Student: The target is a pyridoxamine 5'-phosphate oxidase N-terminal domain-containing protein from a Cloacimonadota bacterium: MTRELKKEIWSYFKDTNIVYLATSANNKPAVRPVTLIFHQDRFFIATGNKDAKIKQIKINNNIEFCLSISDGKNGGYIRGFGQAIFNEDIPTKKEIMDVFEYIKHFWKEPDDPGYILLEIKLAEIEYMKIGKMFARREKI

The starting binder is a nanobody: DVQLVESGGGLVQPGGSLRLSCAASESILSNYLLAWYRQGPGEQRELVAVIDADGSIAYADSVKGRFTISRDNAKNMVYLLMSNLRPEDTAVYYCNRIRRAPWGQGTQVTVSS

The predicted pose of the binder on its target:
Amino acid sequence: MTRELKKEIWSYFKDTNIVYLATSANNKPAVRPVTLIFHQDRFFIATGNKDAKIKQIKINNNIEFCLSISDGKNGGYIRGFGQAIFNEDIPTKKEIMDVFEYIKHFWKEPDDPGYILLEIKLAEIEYMKIGKMFARREKI
Amino acid sequence: DVQLVESGGGLVQPGGSLRLSCAASESILSNYLLAWYRQGPGEQRELVAVIDADGSIAYADSVKGRFTISRDNAKNMVYLLMSNLRPEDTAVYYCNRIRRAPWGQGTQVTVSS
């Protein structure tokens, strides 16, 4: 993927994004909306340790997300493919909690056992540019 | 970025109720994590309520049990129902995307006898 194309695609990610996250465990797909955090060119999901997706990711950490994009008239999308990694580094968990303070209303401390920080390591992107008929698939 | 317009503020007696509304300029509200904030006189702006993508809701301790956040994606609206209002709830209330978006004008809520 060219630097110019990556800059175009990455410009669609805000600090927080509602995306649909797909997981698969035991040949069963599951999908749900999640808040995808974009911070310093890294992607994270803050979630609860009892959430069903945590069980699924522990079995199979391959994931996909889909972000819908639009200019109000026409649509497109960005699909990200990669792995969900449990980030257990307390300084990183604290930084994410401090920067994205809404997390503190769900979990009070970065070492709260209920607070799980997933880091999404992308390997591939599929980009349907707004108003185009064909998607592009690019390795990162 | 999405434009957000707050409304529904006013003067209310202690113990009263108000419903604040937040209208989005575009039908992309489902892409954004939105929250209600408030800023009292001389105070820092604070988050008071949020709905996460999975429908989970969190409130600041100071408003828990009295305020209810809700979202209607079909109408591009987020609401804050405020009940049992107290003088310390007096503030300008803002609806905004979590983290980095321009603040709107807000809507003034004044709780006074």
């Amino acid at each position: 993927m060219t630097r110019e194309l990556k800059k175009e695609i990455w410009s669609y990610f805000k600090d927080t994004n509602i995306v649909y996250l797909a997981t698969s465990a035991n040949n069963k797909p599951a999908v749900r909306p999640v808040t995808l955090i974009f911070h310093q060119d890294r992607f994270f999901i803050a979630t609860g340790n009892k959430d069903a997706k945590i069980k699924q990711i522990k079995i199979n950490n391959n994931i996909e997300f889909c972000l819908s994009i639009s200019d109000g008239k026409n649509g497109g999308y960005i699909r990200g493919f990669g792995q969900a990694i449990f980030n257990e580094d307390i300084p990183t968990k604290k930084e994410i909690m401090d920067v994205f303070e809404y997390i503190k209303h769900f979990w009070k401390e970065p070492d709260d056992p209920g607070y799980i920080l997933l880091e999404i390591k992308l390997a591939e992107i599929e980009y349907m540019k707004i108003g185009k008929m064909f998607a592009r698939r690019e390795k990162i | 970025d999405v434009q957000l317009v707050e409304s529904g503020g006013g003067l209310v007696q202690p113990g009263g109720s108000l419903r604040l509304s937040c209208a989005a300029s575009e039908s992309i509200l489902s892409n954004y994590l939105l929250a209600w904030y408030r800023q009292g006189p001389g105070e820092q702006r604070e988050l008071v309520a949020v709905i996460d993508a999975d429908g989970s809701i969190a409130y600041a301790d100071s408003v828990k049990g009295r305020f209810t956040i809700s979202r209607d994606n079909a109408k591009n609206m987020v609401y804050l129902l405020m009940s049992n209002l107290r003088p310390e709830d007096t503030a300008v209330y803002y609806c905004n995307r979590i983290r980095r978006a321009p603040w709107g004008q807000g809507t003034q809520v004044t709780v006074s006898s």

Where do they meet?

Tutor: The structures and outcomes here are all computed, with no measurements behind them. Numbering runs sequentially along each chain, without an antibody scheme. The target offers strand residues, including T16, I18, P33 and T35, and helical residues Y102, H105 and F106. Its K14, D15, D51 and K53 add charges.

The binder's CDR1 meets the strands through N31 and L33. CDR2 reaches both the strands and the helical aromatic rings, where framework residue L47 joins it. In CDR3, I98 lies against target T16 and Y102, while R99 and R100 both touch target D15. Each variant is made from the best design so far, the template, and compared with it.

Student: What happens with L33S and S56T?

Tutor: The variant ranks far worse and has no reliable pose. In the template, binder L33 rests against target T16, T35 and Y102, and binder S56 against target F106. Serine probably leaves the leucine's nonpolar space unfilled, though the added methyl at position 56 could also matter.

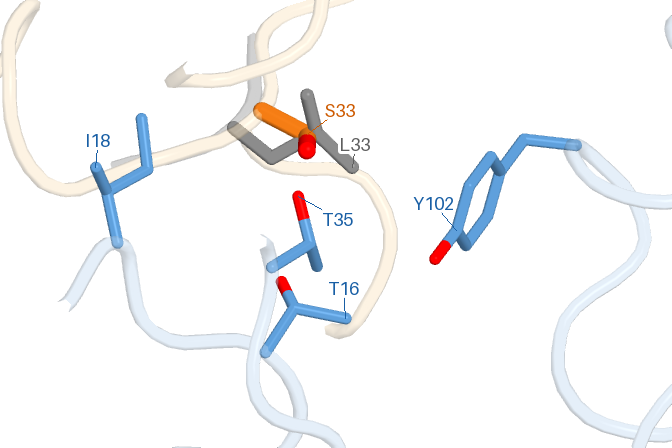
L33S is overlaid on the earlier pose near target T16, I18, T35 and Y102, with the old side chain gray, the new one orange and target residues blue. These views use one predicted model apiece and draw its polar contacts as dashes; the text counts only contacts that most of the models share.

Student: What about D54Y in CDR2?

Tutor: Predicted affinity falls steeply. Binder D54 sits near target D51, so removing its negative charge might seem helpful, yet the tyrosine variant cannot be placed with confidence. The ring may be too bulky or rigid for this polar spot.

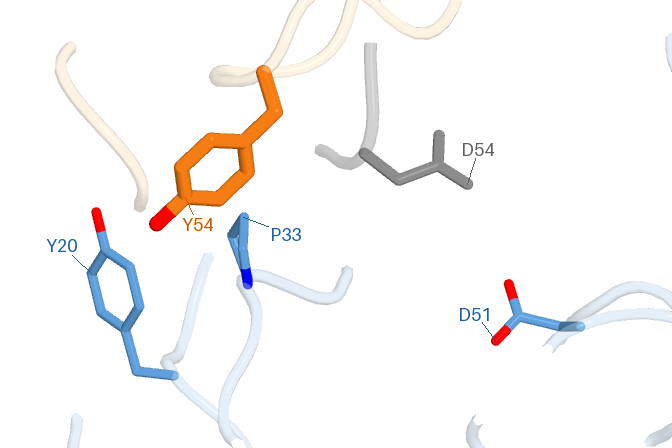
D54Y is laid onto the earlier pose beside target Y20, P33 and D51.

Student: How do I28D and A58F fare?

Tutor: They come out far behind in the prediction, with an uncertain pose. Binder I28 only grazes target S70, whereas binder A58 sits against target H105 and F106. A phenyl ring may not fit where a methyl does, although the new charge in CDR1 cannot be excluded as a cause.

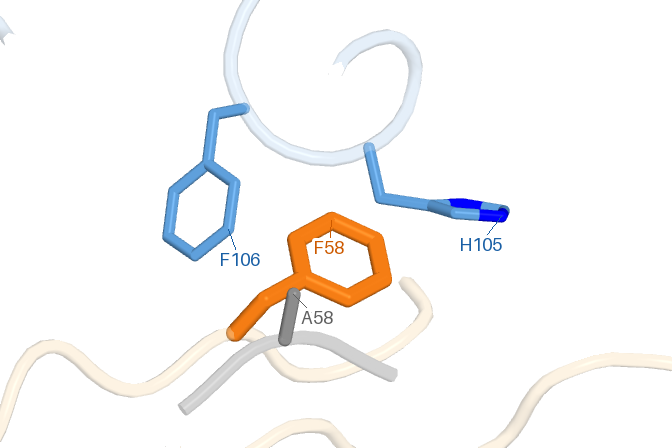
A58F is shown with target H105 and F106.

Student: And A53P with A58H?

Tutor: This pair is far inferior by the score, and no dependable complex emerges. Binder A53 normally nestles against target I18, P33 and V34. Proline could distort that part of CDR2 by restricting its backbone, and histidine could crowd target H105 and F106. Either might be responsible.

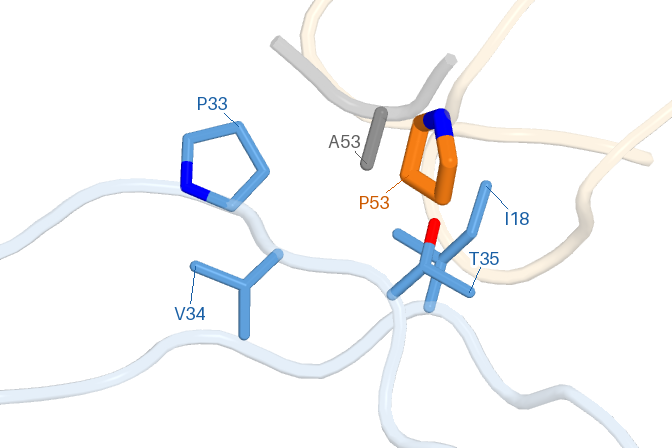
A53P is superimposed on the earlier pose near target I18, P33, V34 and T35.

Student: What do V50T and I98F do?

Tutor: The variant is predicted to bind far worse, and its placement is unclear. Both original side chains touch target Y102. Threonine brings a hydroxyl to a nonpolar contact and phenylalanine adds bulk, so the fit around that tyrosine may suffer twice.

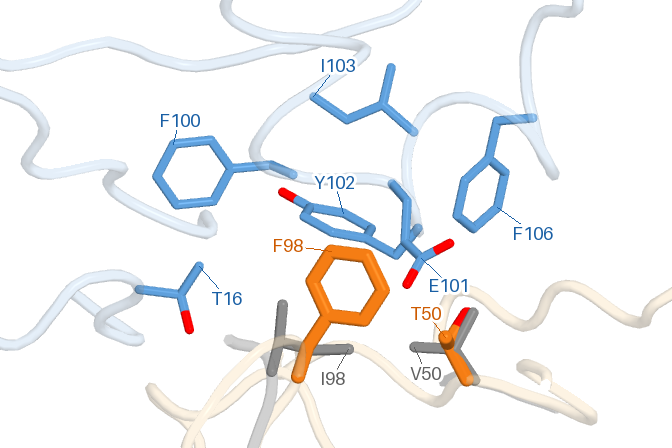
I98F and V50T are overlaid on the earlier pose with target residues including T16, Y102 and F106.

Student: What about R100N in CDR3?

Tutor: It ranks far better and becomes the template. The arginine's salt bridge to target D15 disappears, and the asparagine makes no lasting contact. Elsewhere, binder I98 gains a backbone hydrogen bond to target T16. Binder N31 gives up hydrogen bonds to target I18 and S68 and now bonds to target Y20, while binder L33 loses touch with target T35.

The smaller residue perhaps lets CDR3 settle more favorably. An exposed salt bridge can be worth little, because water already stabilizes both charges.

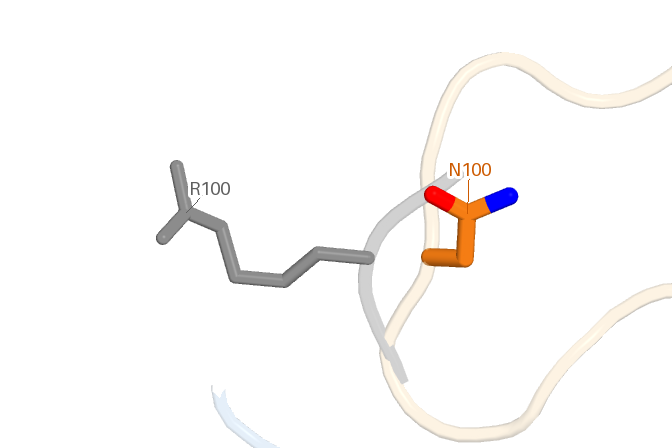
R100N is shown with the old binder laid onto the new pose and no target residue close enough to draw.

Student: How does the binder swap L34M do?

Tutor: It ranks worse. Neither side chain at this CDR1 position holds a steady contact with the target, but binder A53 loses its contact with target I18. An indirect shift is possible, though the contacts do not settle the cause.

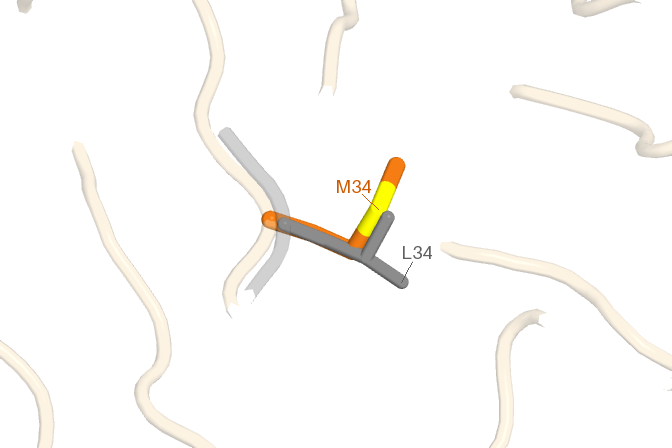
L34M is shown with no target residue near enough to draw.

Student: And N31K together with A58V?

Tutor: Predicted affinity falls. Binder residue 31 trades target Y20 and P33 for a backbone hydrogen bond with I18, contact with I69 and a hydrogen bond to S70. The valine still touches target H105 and F106. Some contacts form elsewhere, but binder L33, L47 and V50 lose target T16, H105 and F106, respectively. That lost packing may outweigh the gains, and neither swap is isolated.

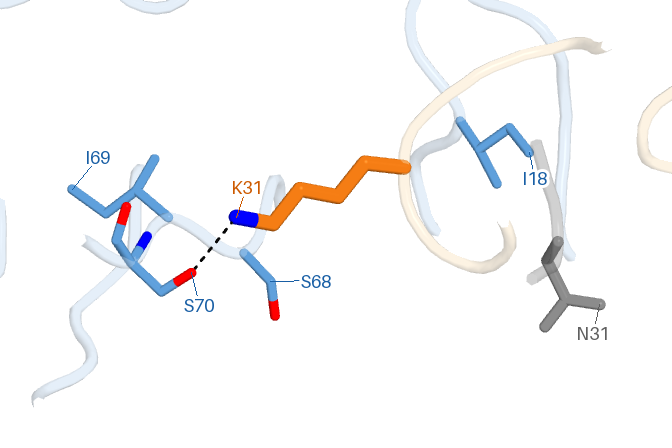
N31K appears near target I18, S68, I69 and S70, with the old binder laid onto the new pose.

Student: What comes of N31F and I98V?

Tutor: The variant is predicted to bind better, and both swaps join the template. Binder F31 gives up the hydrogen bond to target Y20 but covers target I18 and P33, nonpolar surfaces that suit a phenyl ring. Binder V98 keeps the backbone bond to target T16 and the contact with Y102. Binder D1 also gains a salt bridge to target K14, and binder L33 regains target T35. The credit belongs to the pair.

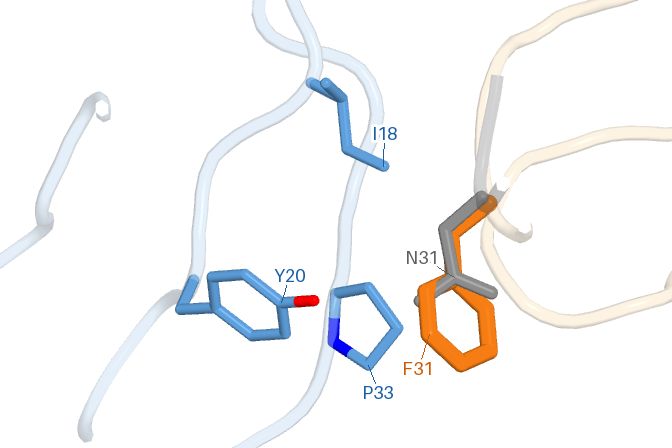
N31F is shown beside target I18, Y20 and P33.

Student: What about I28T and D54E?

Tutor: They come out ahead in the prediction and are both carried forward. Binder position 28 has no stable contact before or after. Binder E54 remains near target D51, but now lies against target R32 and forms a salt bridge with target K53. Glutamate's extra methylene plausibly supplies the reach, though I28T may contribute. The gain comes despite binder D52 losing its hydrogen bond to target T35.

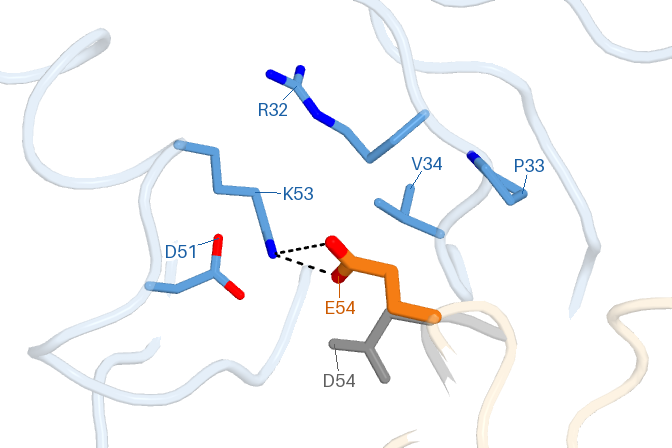
D54E is shown among target R32, P33, V34, D51 and K53.

Student: How do I57W and R99N compare with that template?

Tutor: They rank far worse. Binder position 57 only brushes target F106 with either side chain. Binder R99 forms a salt bridge with target D15, lies along target V99 and F100, and hydrogen-bonds to that valine's backbone. Asparagine keeps the hydrogen bond and the F100 contact but loses the salt bridge, a likely cost. Binder F31 also slips off target I18, and the tryptophan may share the blame.

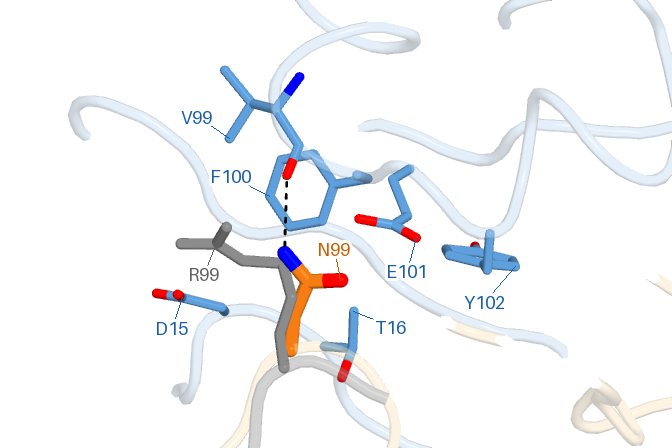
R99N is shown with target residues including D15, V99 and F100.

Student: What does V98W do?

Tutor: Predicted affinity falls sharply. Tryptophan retains the backbone bond to target T16 and spreads over target V99 through Y102. Binder N100 gains hydrogen bonds too, while binder R99 loses target F100. The added contacts do not explain the result; the large ring may strain the loop or displace its neighbor. Touching more of the target need not mean fitting it better.

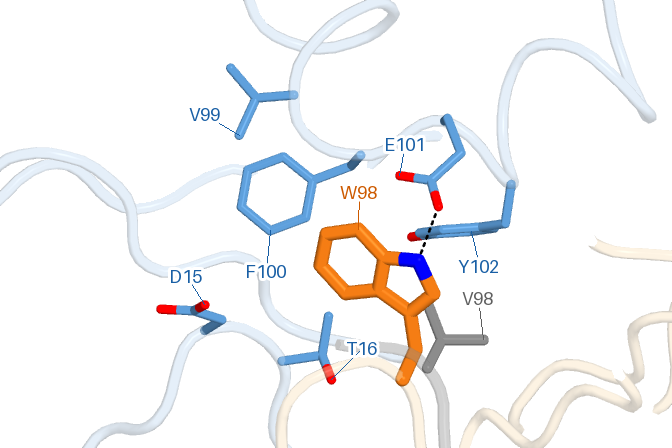
V98W is shown beside target D15, T16 and V99 through Y102.

Student: And L33Y with R99K?

Tutor: The variant is far inferior by the score and lacks a trustworthy pose. Tyrosine may overfill the leucine's place among target T16, T35 and Y102. Lysine keeps the positive charge but lacks arginine's flat, branched group, which may be needed to engage target D15 and the backbone of target V99 together.

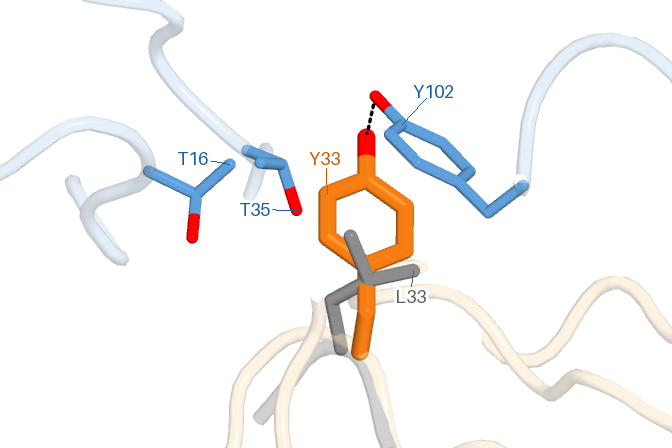
L33Y is shown with target T16, T35 and Y102.

Student: What happens with Y32V and R99V?

Tutor: The pair comes out far behind in the prediction. Binder position 32 touches target I18 either way. Valine at binder position 99 still meets target D15 and F100, but its side chain can form neither the salt bridge nor the hydrogen bond. Those losses are the likelier cause, though removing the CDR1 tyrosine may also count.

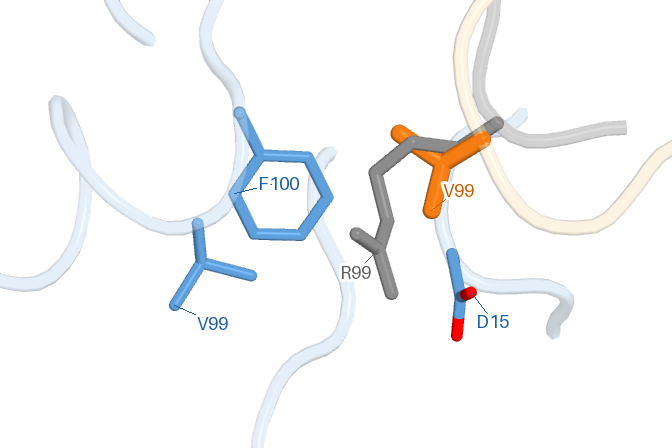
R99V is shown near target D15, V99 and F100.

Student: How about F31L and S56L?

Tutor: This variant is predicted to bind worse. Binder L31 keeps target I18 and P33 and adds Y20, while binder L56 touches target F106 as serine does. The contacts offer no clear reason. A flat ring may suit the first site better, or a small residue the second.

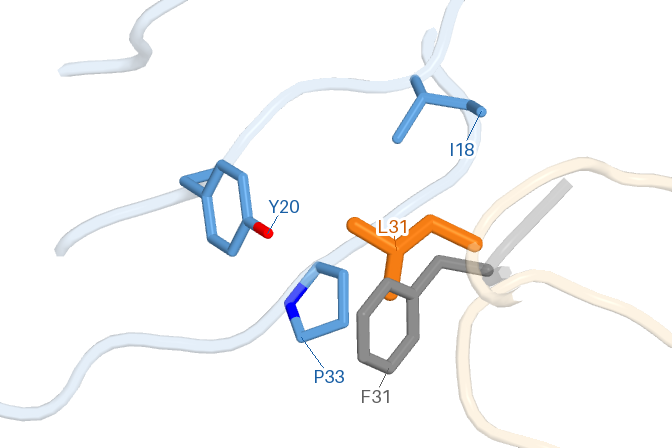
F31L is shown against target I18, Y20 and P33.

Student: What do A58N and R99W give?

Tutor: They rank far worse, with no convincing pose. Asparagine puts a larger, polar group beside target H105 and F106, and tryptophan has no charge to pair with target D15. Either change could unsettle the interface.

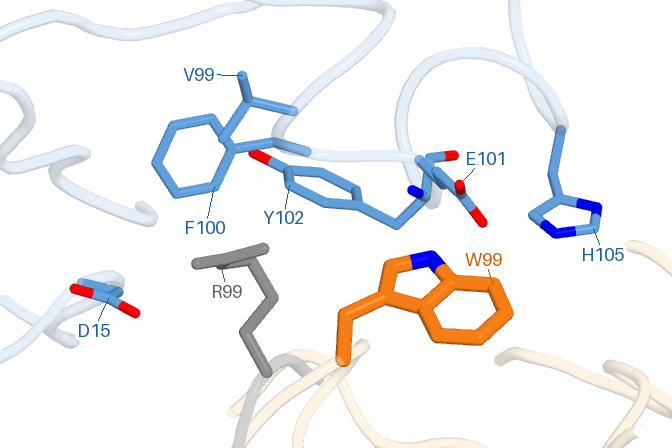
R99W is shown with target residues including D15, V99, F100 and Y102.

Student: And L33T with R99Y?

Tutor: Predicted affinity falls a long way, and the binder's placement is doubtful. Threonine is shorter and more polar than leucine, so it probably covers target T16, T35 and Y102 less well. Tyrosine cannot replace the salt bridge to target D15. Their effects cannot be separated.

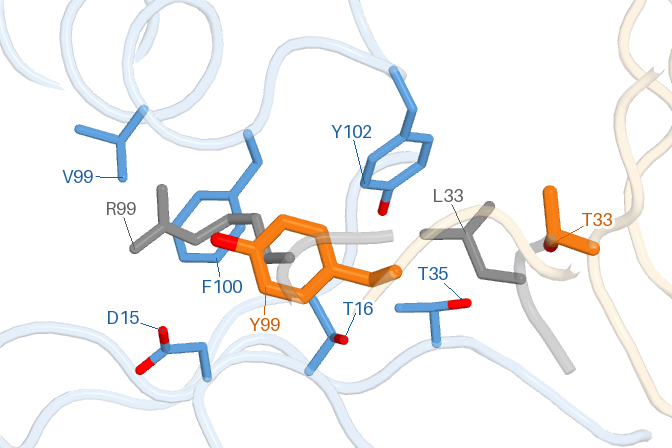
R99Y and L33T are shown with target D15, T16, T35, V99, F100 and Y102.

Student: Which design is best overall?

Tutor: The template carrying I28T, N31F, D54E, I98V and R100N ranks far better than the start, and its interface is predicted with confidence: DVQLVESGGGLVQPGGSLRLSCAASESTLSFYLLAWYRQGPGEQRELVAVIDAEGSIAYADSVKGRFTISRDNAKNMVYLLMSNLRPEDTAVYYCNRVRNAPWGQGTQVTVSS

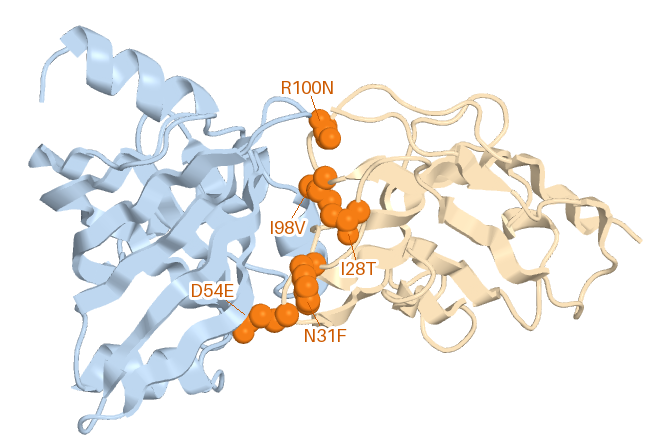
The whole final complex shows the target in pale blue and the binder in pale orange, with side chains that differ from the start as orange spheres.

Student: What does this target want from a binder?

Tutor: The predictions favor nonpolar cover for the target's strands, with binder F31 over target I18 and P33, and binder L33 among target T16, T35 and Y102. Against the target's Y102, H105 and F106, they favor modest side chains: binder L47, V50, S56 and A58. Binder position 98 does best with a compact aliphatic residue whose backbone bonds to target T16.

Charge appears to help where its reach and shape fit, as with binder E54 toward target K53 and binder R99 toward target D15. At binder position 100, asparagine is strongly favored over arginine despite making no steady contact.

The clearest things to avoid are tyrosine at binder position 54 and tryptophan at 98, with a smaller penalty for methionine at 34, since each appears as a single swap. The predictions also favor keeping binder L33, A58 and R99, although every replacement of those comes paired with another swap.